Scientist: The target is 40S ribosomal protein S16.

Target sequence: MSQGQELEQVQCFGRKKTAVAVTYCKRGRGLIKINGCPIELVEPEILRFKAFEPILLLGKSRFAGVDMRIRVKGGGHTSQIYAIRQSIAKALVAFYQKYVDEQSKKEIKDILVRYDRTLLVADPRRCEPKKFGGRGARARFQKSYR

Starting minibinder: PPWDYEAIRGAESGAELLDIAEAQIEETGELLSERAVDILMDAYAKGLSDPEEREEAIEEFEEALEEDEQ

Colleague: All the structures and binding effects here are computer predictions, not measurements.

Scientist: What happens to the binder with Glu22→Trp, Leu32→Met, Asp38→Gln and Met41→Val?

Colleague: This mutant ranks far below the starting sequence, our working design, and cannot be placed reliably on the target. Originally, Glu22 forms salt bridges with the target's Arg15 and Lys90, Asp38 pairs with its Arg71, and Met41 lies across its strands. Removing those charges and shortening Met41 could all matter, but their effects can't be separated.

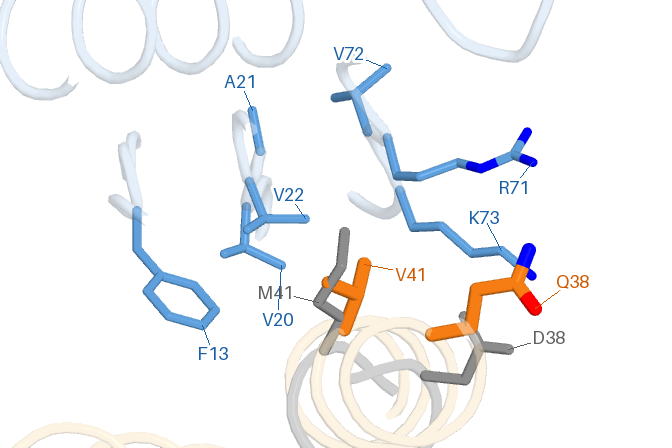
Met41→Val and Asp38→Gln near target Val20, Val22 and Arg71, with old side chains gray, new ones orange and target residues blue. Throughout, dashed lines are the polar contacts of just the one model drawn; the text goes by what most predictions agree on, which may be fewer bonds.

Scientist: How about Leu31→Phe, Leu32→Phe, Glu34→Asp and Met41→Tyr?

Colleague: Together they are predicted to impair binding. Phe31 stays against the target's Gln9, Phe32 keeps a backbone hydrogen bond to its Gln11, and Asp34 trades its Arg71 for Tyr24. Tyr41 adds hydrogen bonds to the target backbone but gives up nonpolar contact with Val22, so the ring may fit less well than flexible methionine.

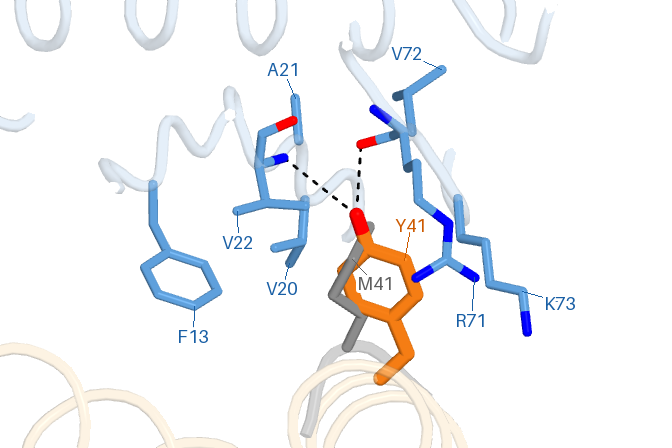
Met41→Tyr beside target Val20, Val22, Arg71 and Lys73.

Scientist: And Leu31→Pro alone?

Colleague: It is predicted to be neutral. This loop residue moves from the target's Gln9 and Val10 to its Gln11, apparently an even exchange.

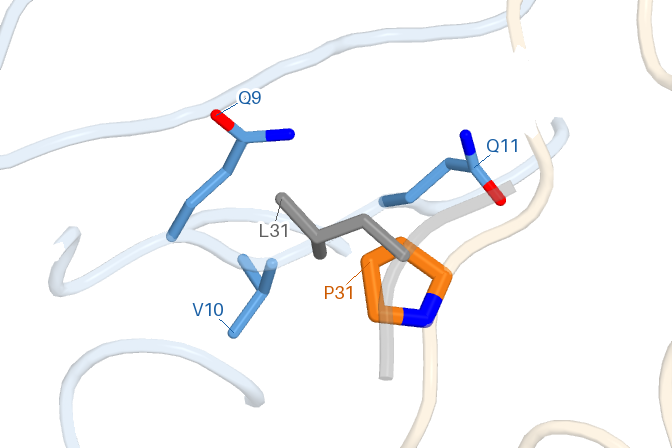
Leu31→Pro beside target Gln9, Val10 and Gln11.

Scientist: What about Glu22→Trp, Ile25→Leu, Leu32→Asn and Tyr44→Asp?

Colleague: The combination is predicted to be very harmful, and no dependable complex emerges. Glu22 again loses its charge, while Asp44 lacks the ring that rested on the target's Arg15, Thr18, Ala19 and Val20. Either loss is a plausible contributor.

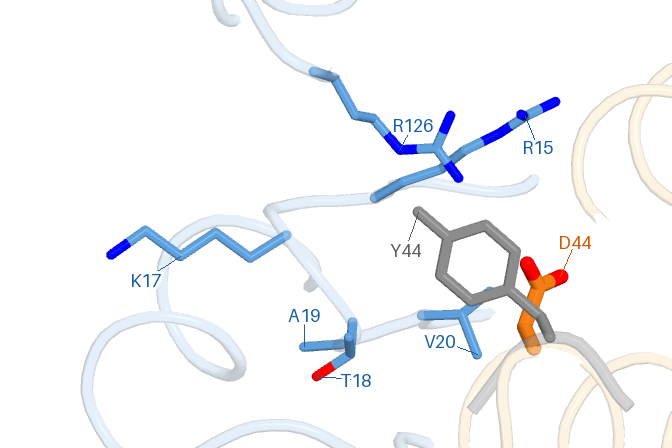
Tyr44→Asp, overlaid on the earlier pose, near target Arg15, Thr18 and Val20.

Scientist: What does Met41→Gln do?

Colleague: It scores below the working design. Methionine, in the binder's third helix, touches the target's Val20, Val22, Arg71, Val72 and Lys73. Glutamine hydrogen-bonds to the Val20 backbone but retains only Val20 and Lys73. A polar amide seems a poor substitute on this largely nonpolar patch.

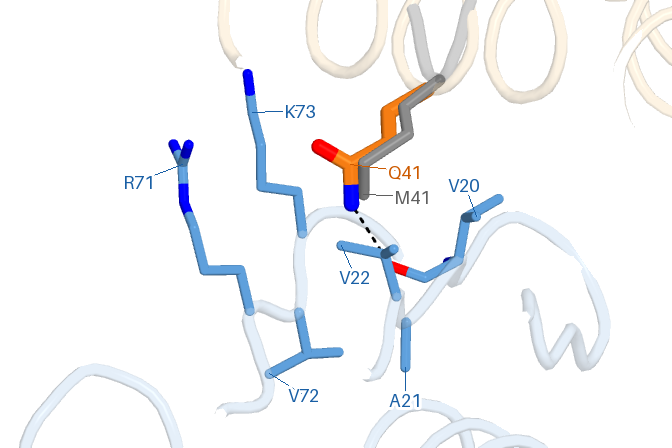
Met41→Gln near target Val20, Val22 and Lys73, with the old binder overlaid on the new pose.

Scientist: And Glu34→Asp by itself?

Colleague: That is predicted to be harmless. The shorter acid keeps the salt bridge to the target's Arg69 and loses the one to Arg71, perhaps compensating with a hydrogen bond to Tyr24.

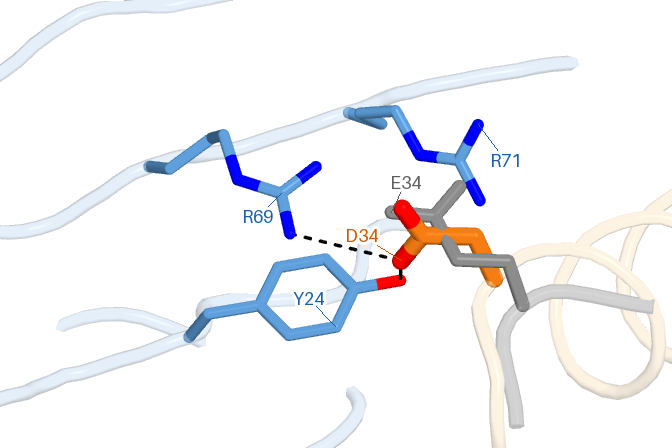
Glu34→Asp beside target Tyr24, Arg69 and Arg71.

Scientist: What about Tyr44→Phe?

Colleague: The mutant ranks level with the working design. Hydrogen bonds to the target's Lys17 backbone and Arg126 disappear, but the ring still covers Arg15, Thr18, Ala19 and Val20. That suggests the ring matters more than the hydroxyl.

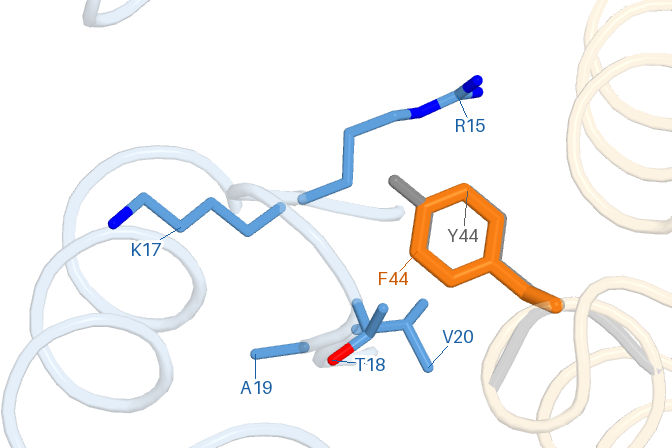
Tyr44→Phe near target Arg15, Lys17 and Val20, with the old binder overlaid on the new pose.

Scientist: And Asp19→Met?

Colleague: This replacement is predicted to be neutral. The second helix loses a salt bridge to the target's Arg15, which methionine only grazes. The binder's Glu22 also pairs with that arginine, which may make Asp19 dispensable.

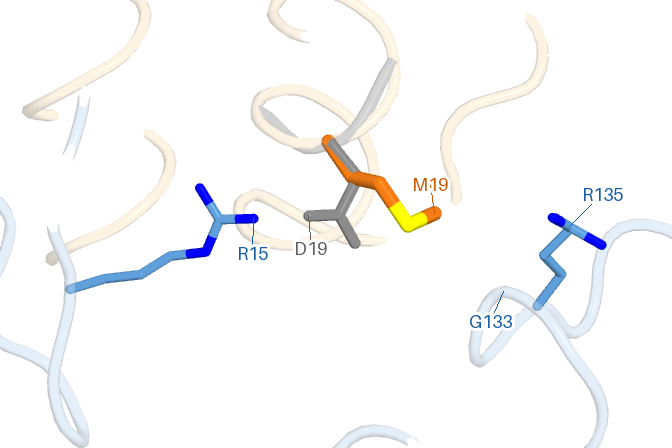
Asp19→Met near target Arg15, with the old binder overlaid on the new pose.

Scientist: How do Leu18→Tyr, Leu32→Pro, Tyr44→Val and Ala57→Val fare?

Colleague: They are predicted to be deleterious as a set. Tyr18 adds contact with the target's Val20, but Val44 reaches only Thr18 and Val20. Pro32, having no amide hydrogen, loses the backbone bond to target Gln11, and the binder's Glu22 parts from Phe13 and Arg15. Position 57 stays off the interface. No single replacement can be blamed.

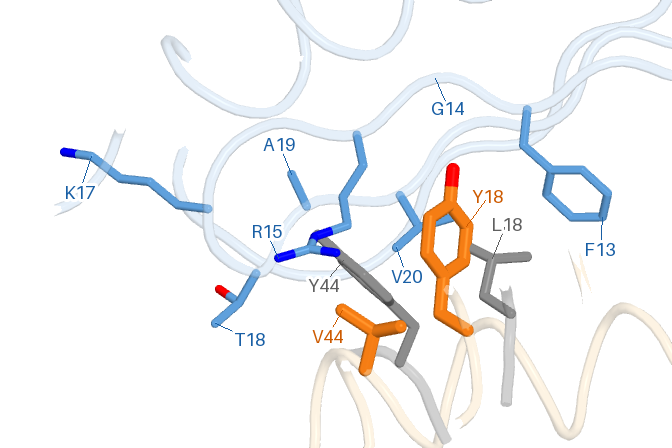
Tyr44→Val and Leu18→Tyr near target Phe13, Arg15 and Val20.

Scientist: What about Val37→Ala?

Colleague: It is predicted to improve binding, and this becomes the working design. Valine rested on the target's Val22, whereas alanine just brushes Gln11 and Tyr24. The binder's Met41 gains target Phe13 and its Asp38 gains Lys73, although Met41 loses Val72 and Glu34 loses Arg71. A smaller side chain may let the third helix settle more favorably.

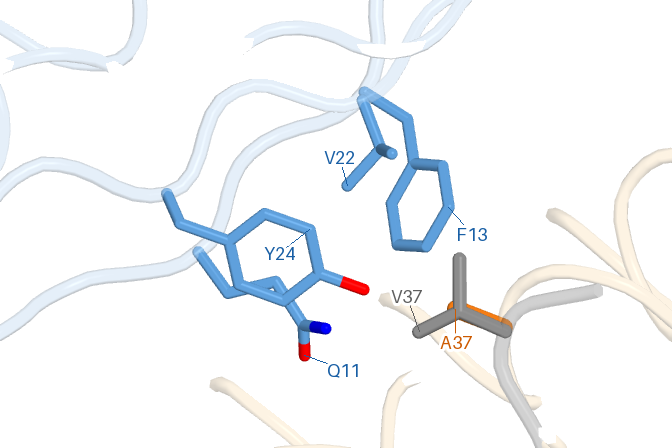
Val37→Ala near target Gln11, Phe13, Val22 and Tyr24.

Scientist: And Gly29→Arg?

Colleague: It ranks far lower, with no trustworthy binding arrangement. This loop glycine sits just within reach of the target's Lys98. Arginine might crowd the site, repel that lysine or disturb a turn that needs glycine.

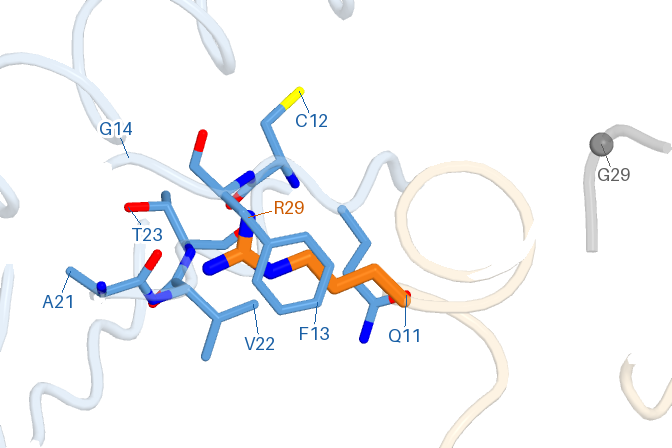
Gly29→Arg, overlaid on the earlier pose, with target Gln11, Cys12 and Phe13.

Scientist: What does Ala21→Met do?

Colleague: It is predicted to be beneficial, so we carry it forward. Neither residue makes steady contact from this spot in the second helix. The binder's Glu34 newly touches target Tyr24, but the contacts don't really explain the gain.

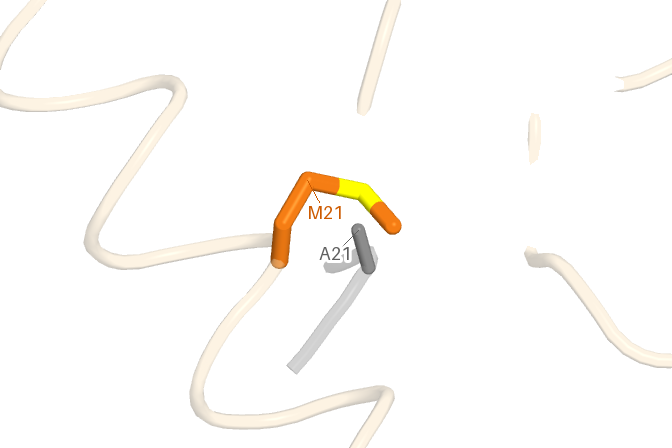
Ala21→Met, with no target residue close enough to draw.

Scientist: How about Pro1→Gly, Glu30→Val, Leu31→Pro and Glu34→Asp?

Colleague: This mutant scores above the working design and takes its place. Pro31 exchanges the target's Val10 for Tyr24, keeping Gln9 and Gln11. Asp34 now bridges to both Arg69 and Arg71 and adds a backbone hydrogen bond with Arg71. Positions 1 and 30 have no lasting target contact. Pro31 and Asp34 were each neutral alone in the starting design, so the gain may depend on the combination, the earlier replacements or the other two positions.

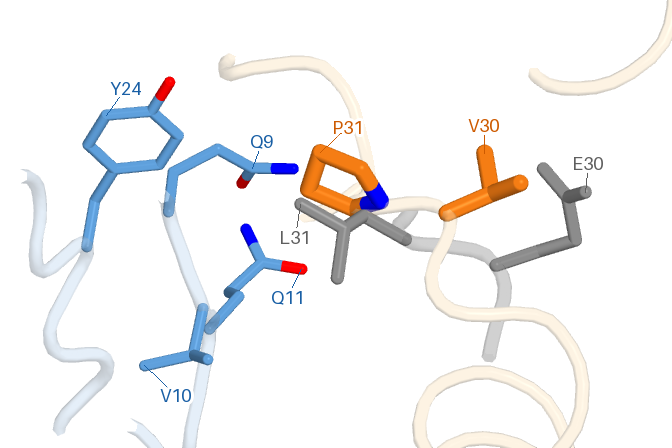
Leu31→Pro and Glu30→Val near target Gln9, Gln11 and Tyr24.

Scientist: And Glu6→Arg?

Colleague: The charge reversal is predicted to be harmless. This first-helix position doesn't steadily engage the target with either side chain.

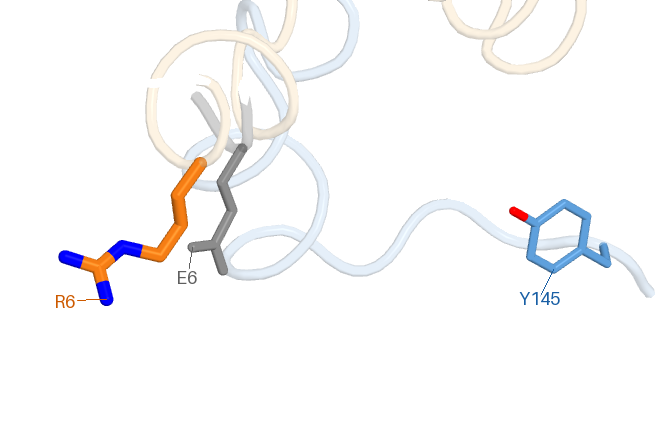
Glu6→Arg with target Tyr145.

Scientist: What about Leu18→Phe, Glu22→Gln, Pro31→Phe and Ala45→Glu?

Colleague: They are predicted to impair binding severely. Phe18 adds the target's Val20, Phe31 keeps proline's partners, and Glu45 meets target Gly74. Uncharged Gln22, however, loses the salt bridges to Arg15 and Lys90. That is a likely contributor, though it isn't tested alone.

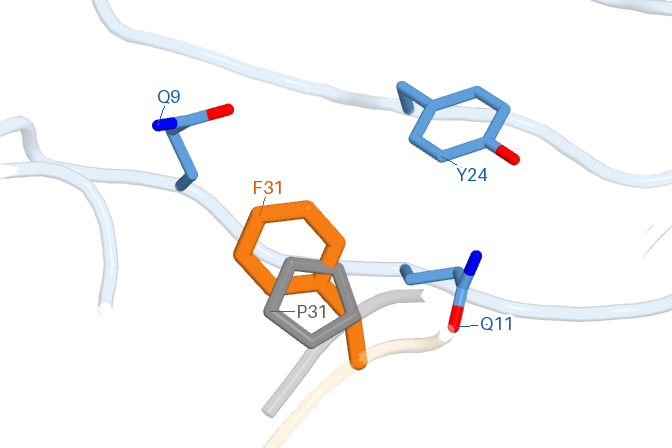
Pro31→Phe beside target Gln9, Gln11 and Tyr24.

Scientist: And Ile25→Glu?

Colleague: It scores far below the working design, and its placement becomes uncertain. Isoleucine, in the second helix, only skims the target's Gln11 and Phe13, so lost contact explains little. A charge may be costly beside that ring, or may unsettle the binder's own fold.

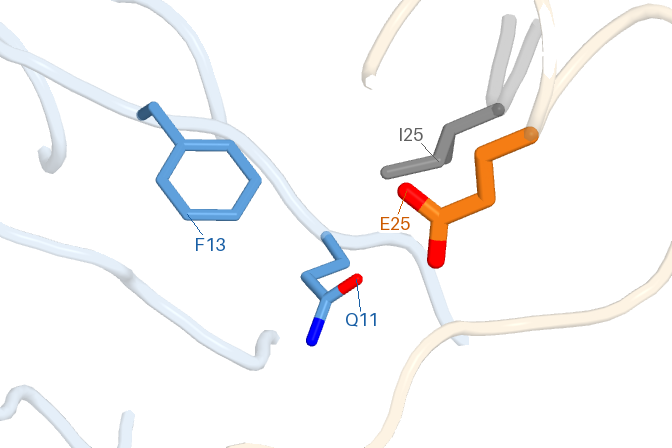
Ile25→Glu, overlaid on the earlier pose, beside target Gln11 and Phe13.

Scientist: What happens with Leu18→Phe, Asp34→Glu, Leu40→Ile and Tyr44→Val?

Colleague: The set is predicted to be harmful. The binder shifts, and although Phe18 gains target Val20 and Ile40 stays on Phe13, Glu34 loses Arg71 and Val44 loses Arg15 and Lys17. The binder's Glu22 also leaves Phe13 and Arg15, as in the earlier mutant with an aromatic at 18 and valine at 44. That pairing may be unfavorable.

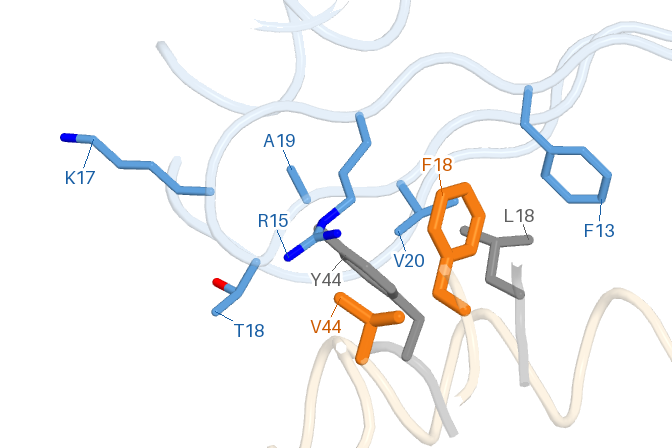
Tyr44→Val and Leu18→Phe near target Phe13, Arg15 and Val20.

Scientist: And Met41→Ala?

Colleague: That ranks lower. Methionine now spans the target's Phe13, Val20, Ala21, Val22, Arg71 and Lys73, while alanine reaches only Val20 and Lys73. The binder's Asp34 also loses its salt bridge to Arg71. Together with the glutamine result, this suggests the site needs both length and nonpolar character.

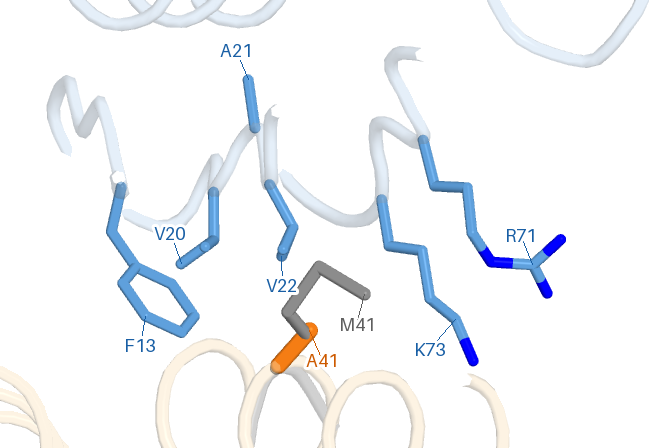
Met41→Ala near target Phe13, Val20, Val22 and Lys73.

Scientist: What about Glu12→Lys?

Colleague: It is predicted to be neutral, which fits a loop position with no persistent target contact before or after.

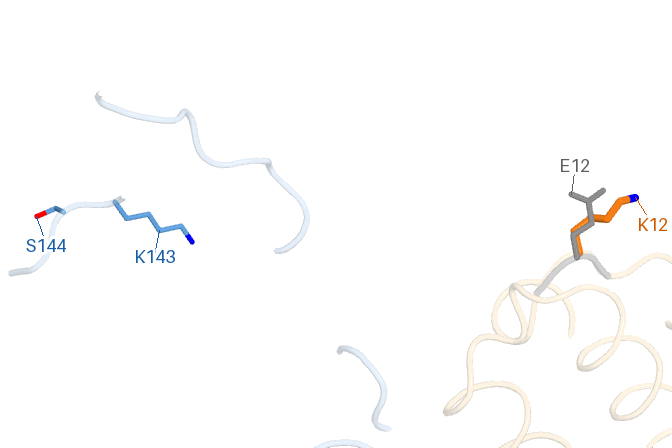
Glu12→Lys with target Lys143 and Ser144.

Scientist: Which design comes out best overall?

Colleague: The one carrying Pro1→Gly, Ala21→Met, Glu30→Val, Leu31→Pro, Glu34→Asp and Val37→Ala. It ranks far above the start, with a confidently predicted interface.

Final sequence: GPWDYEAIRGAESGAELLDIMEAQIEETGVPLSDRAADILMDAYAKGLSDPEEREEAIEEFEEALEEDEQ

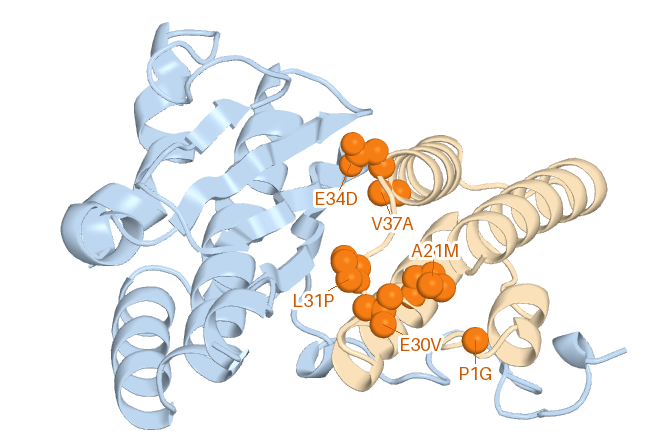
The final complex, with the target pale blue, the binder pale orange and side chains that differ from the start as orange spheres.

Scientist: So what does this target want from a binder?

Colleague: The predictions favor nonpolar cover for the target's Phe13, Val20 and Val22, ringed by acids. On the binder, that means long, flexible Met41, Leu18 and Leu40 against Phe13, small Ala37, and probably an aromatic at 44, with the hydroxyl optional. Glu22 pairs with the target's Arg15 and Lys90, Asp34 with Arg69 and Arg71, Asp38 with Arg71 and Lys73, and Asp42 with Lys73. The binder's loop contributes Pro31 and a backbone hydrogen bond from position 32, and Met21 is favored for unclear reasons.

They disfavor alanine or glutamine at binder position 41, glutamate at 25 and arginine at 29. Removing the charge at 22 or the ring at 44 also looks risky, though that evidence comes only from combined replacements.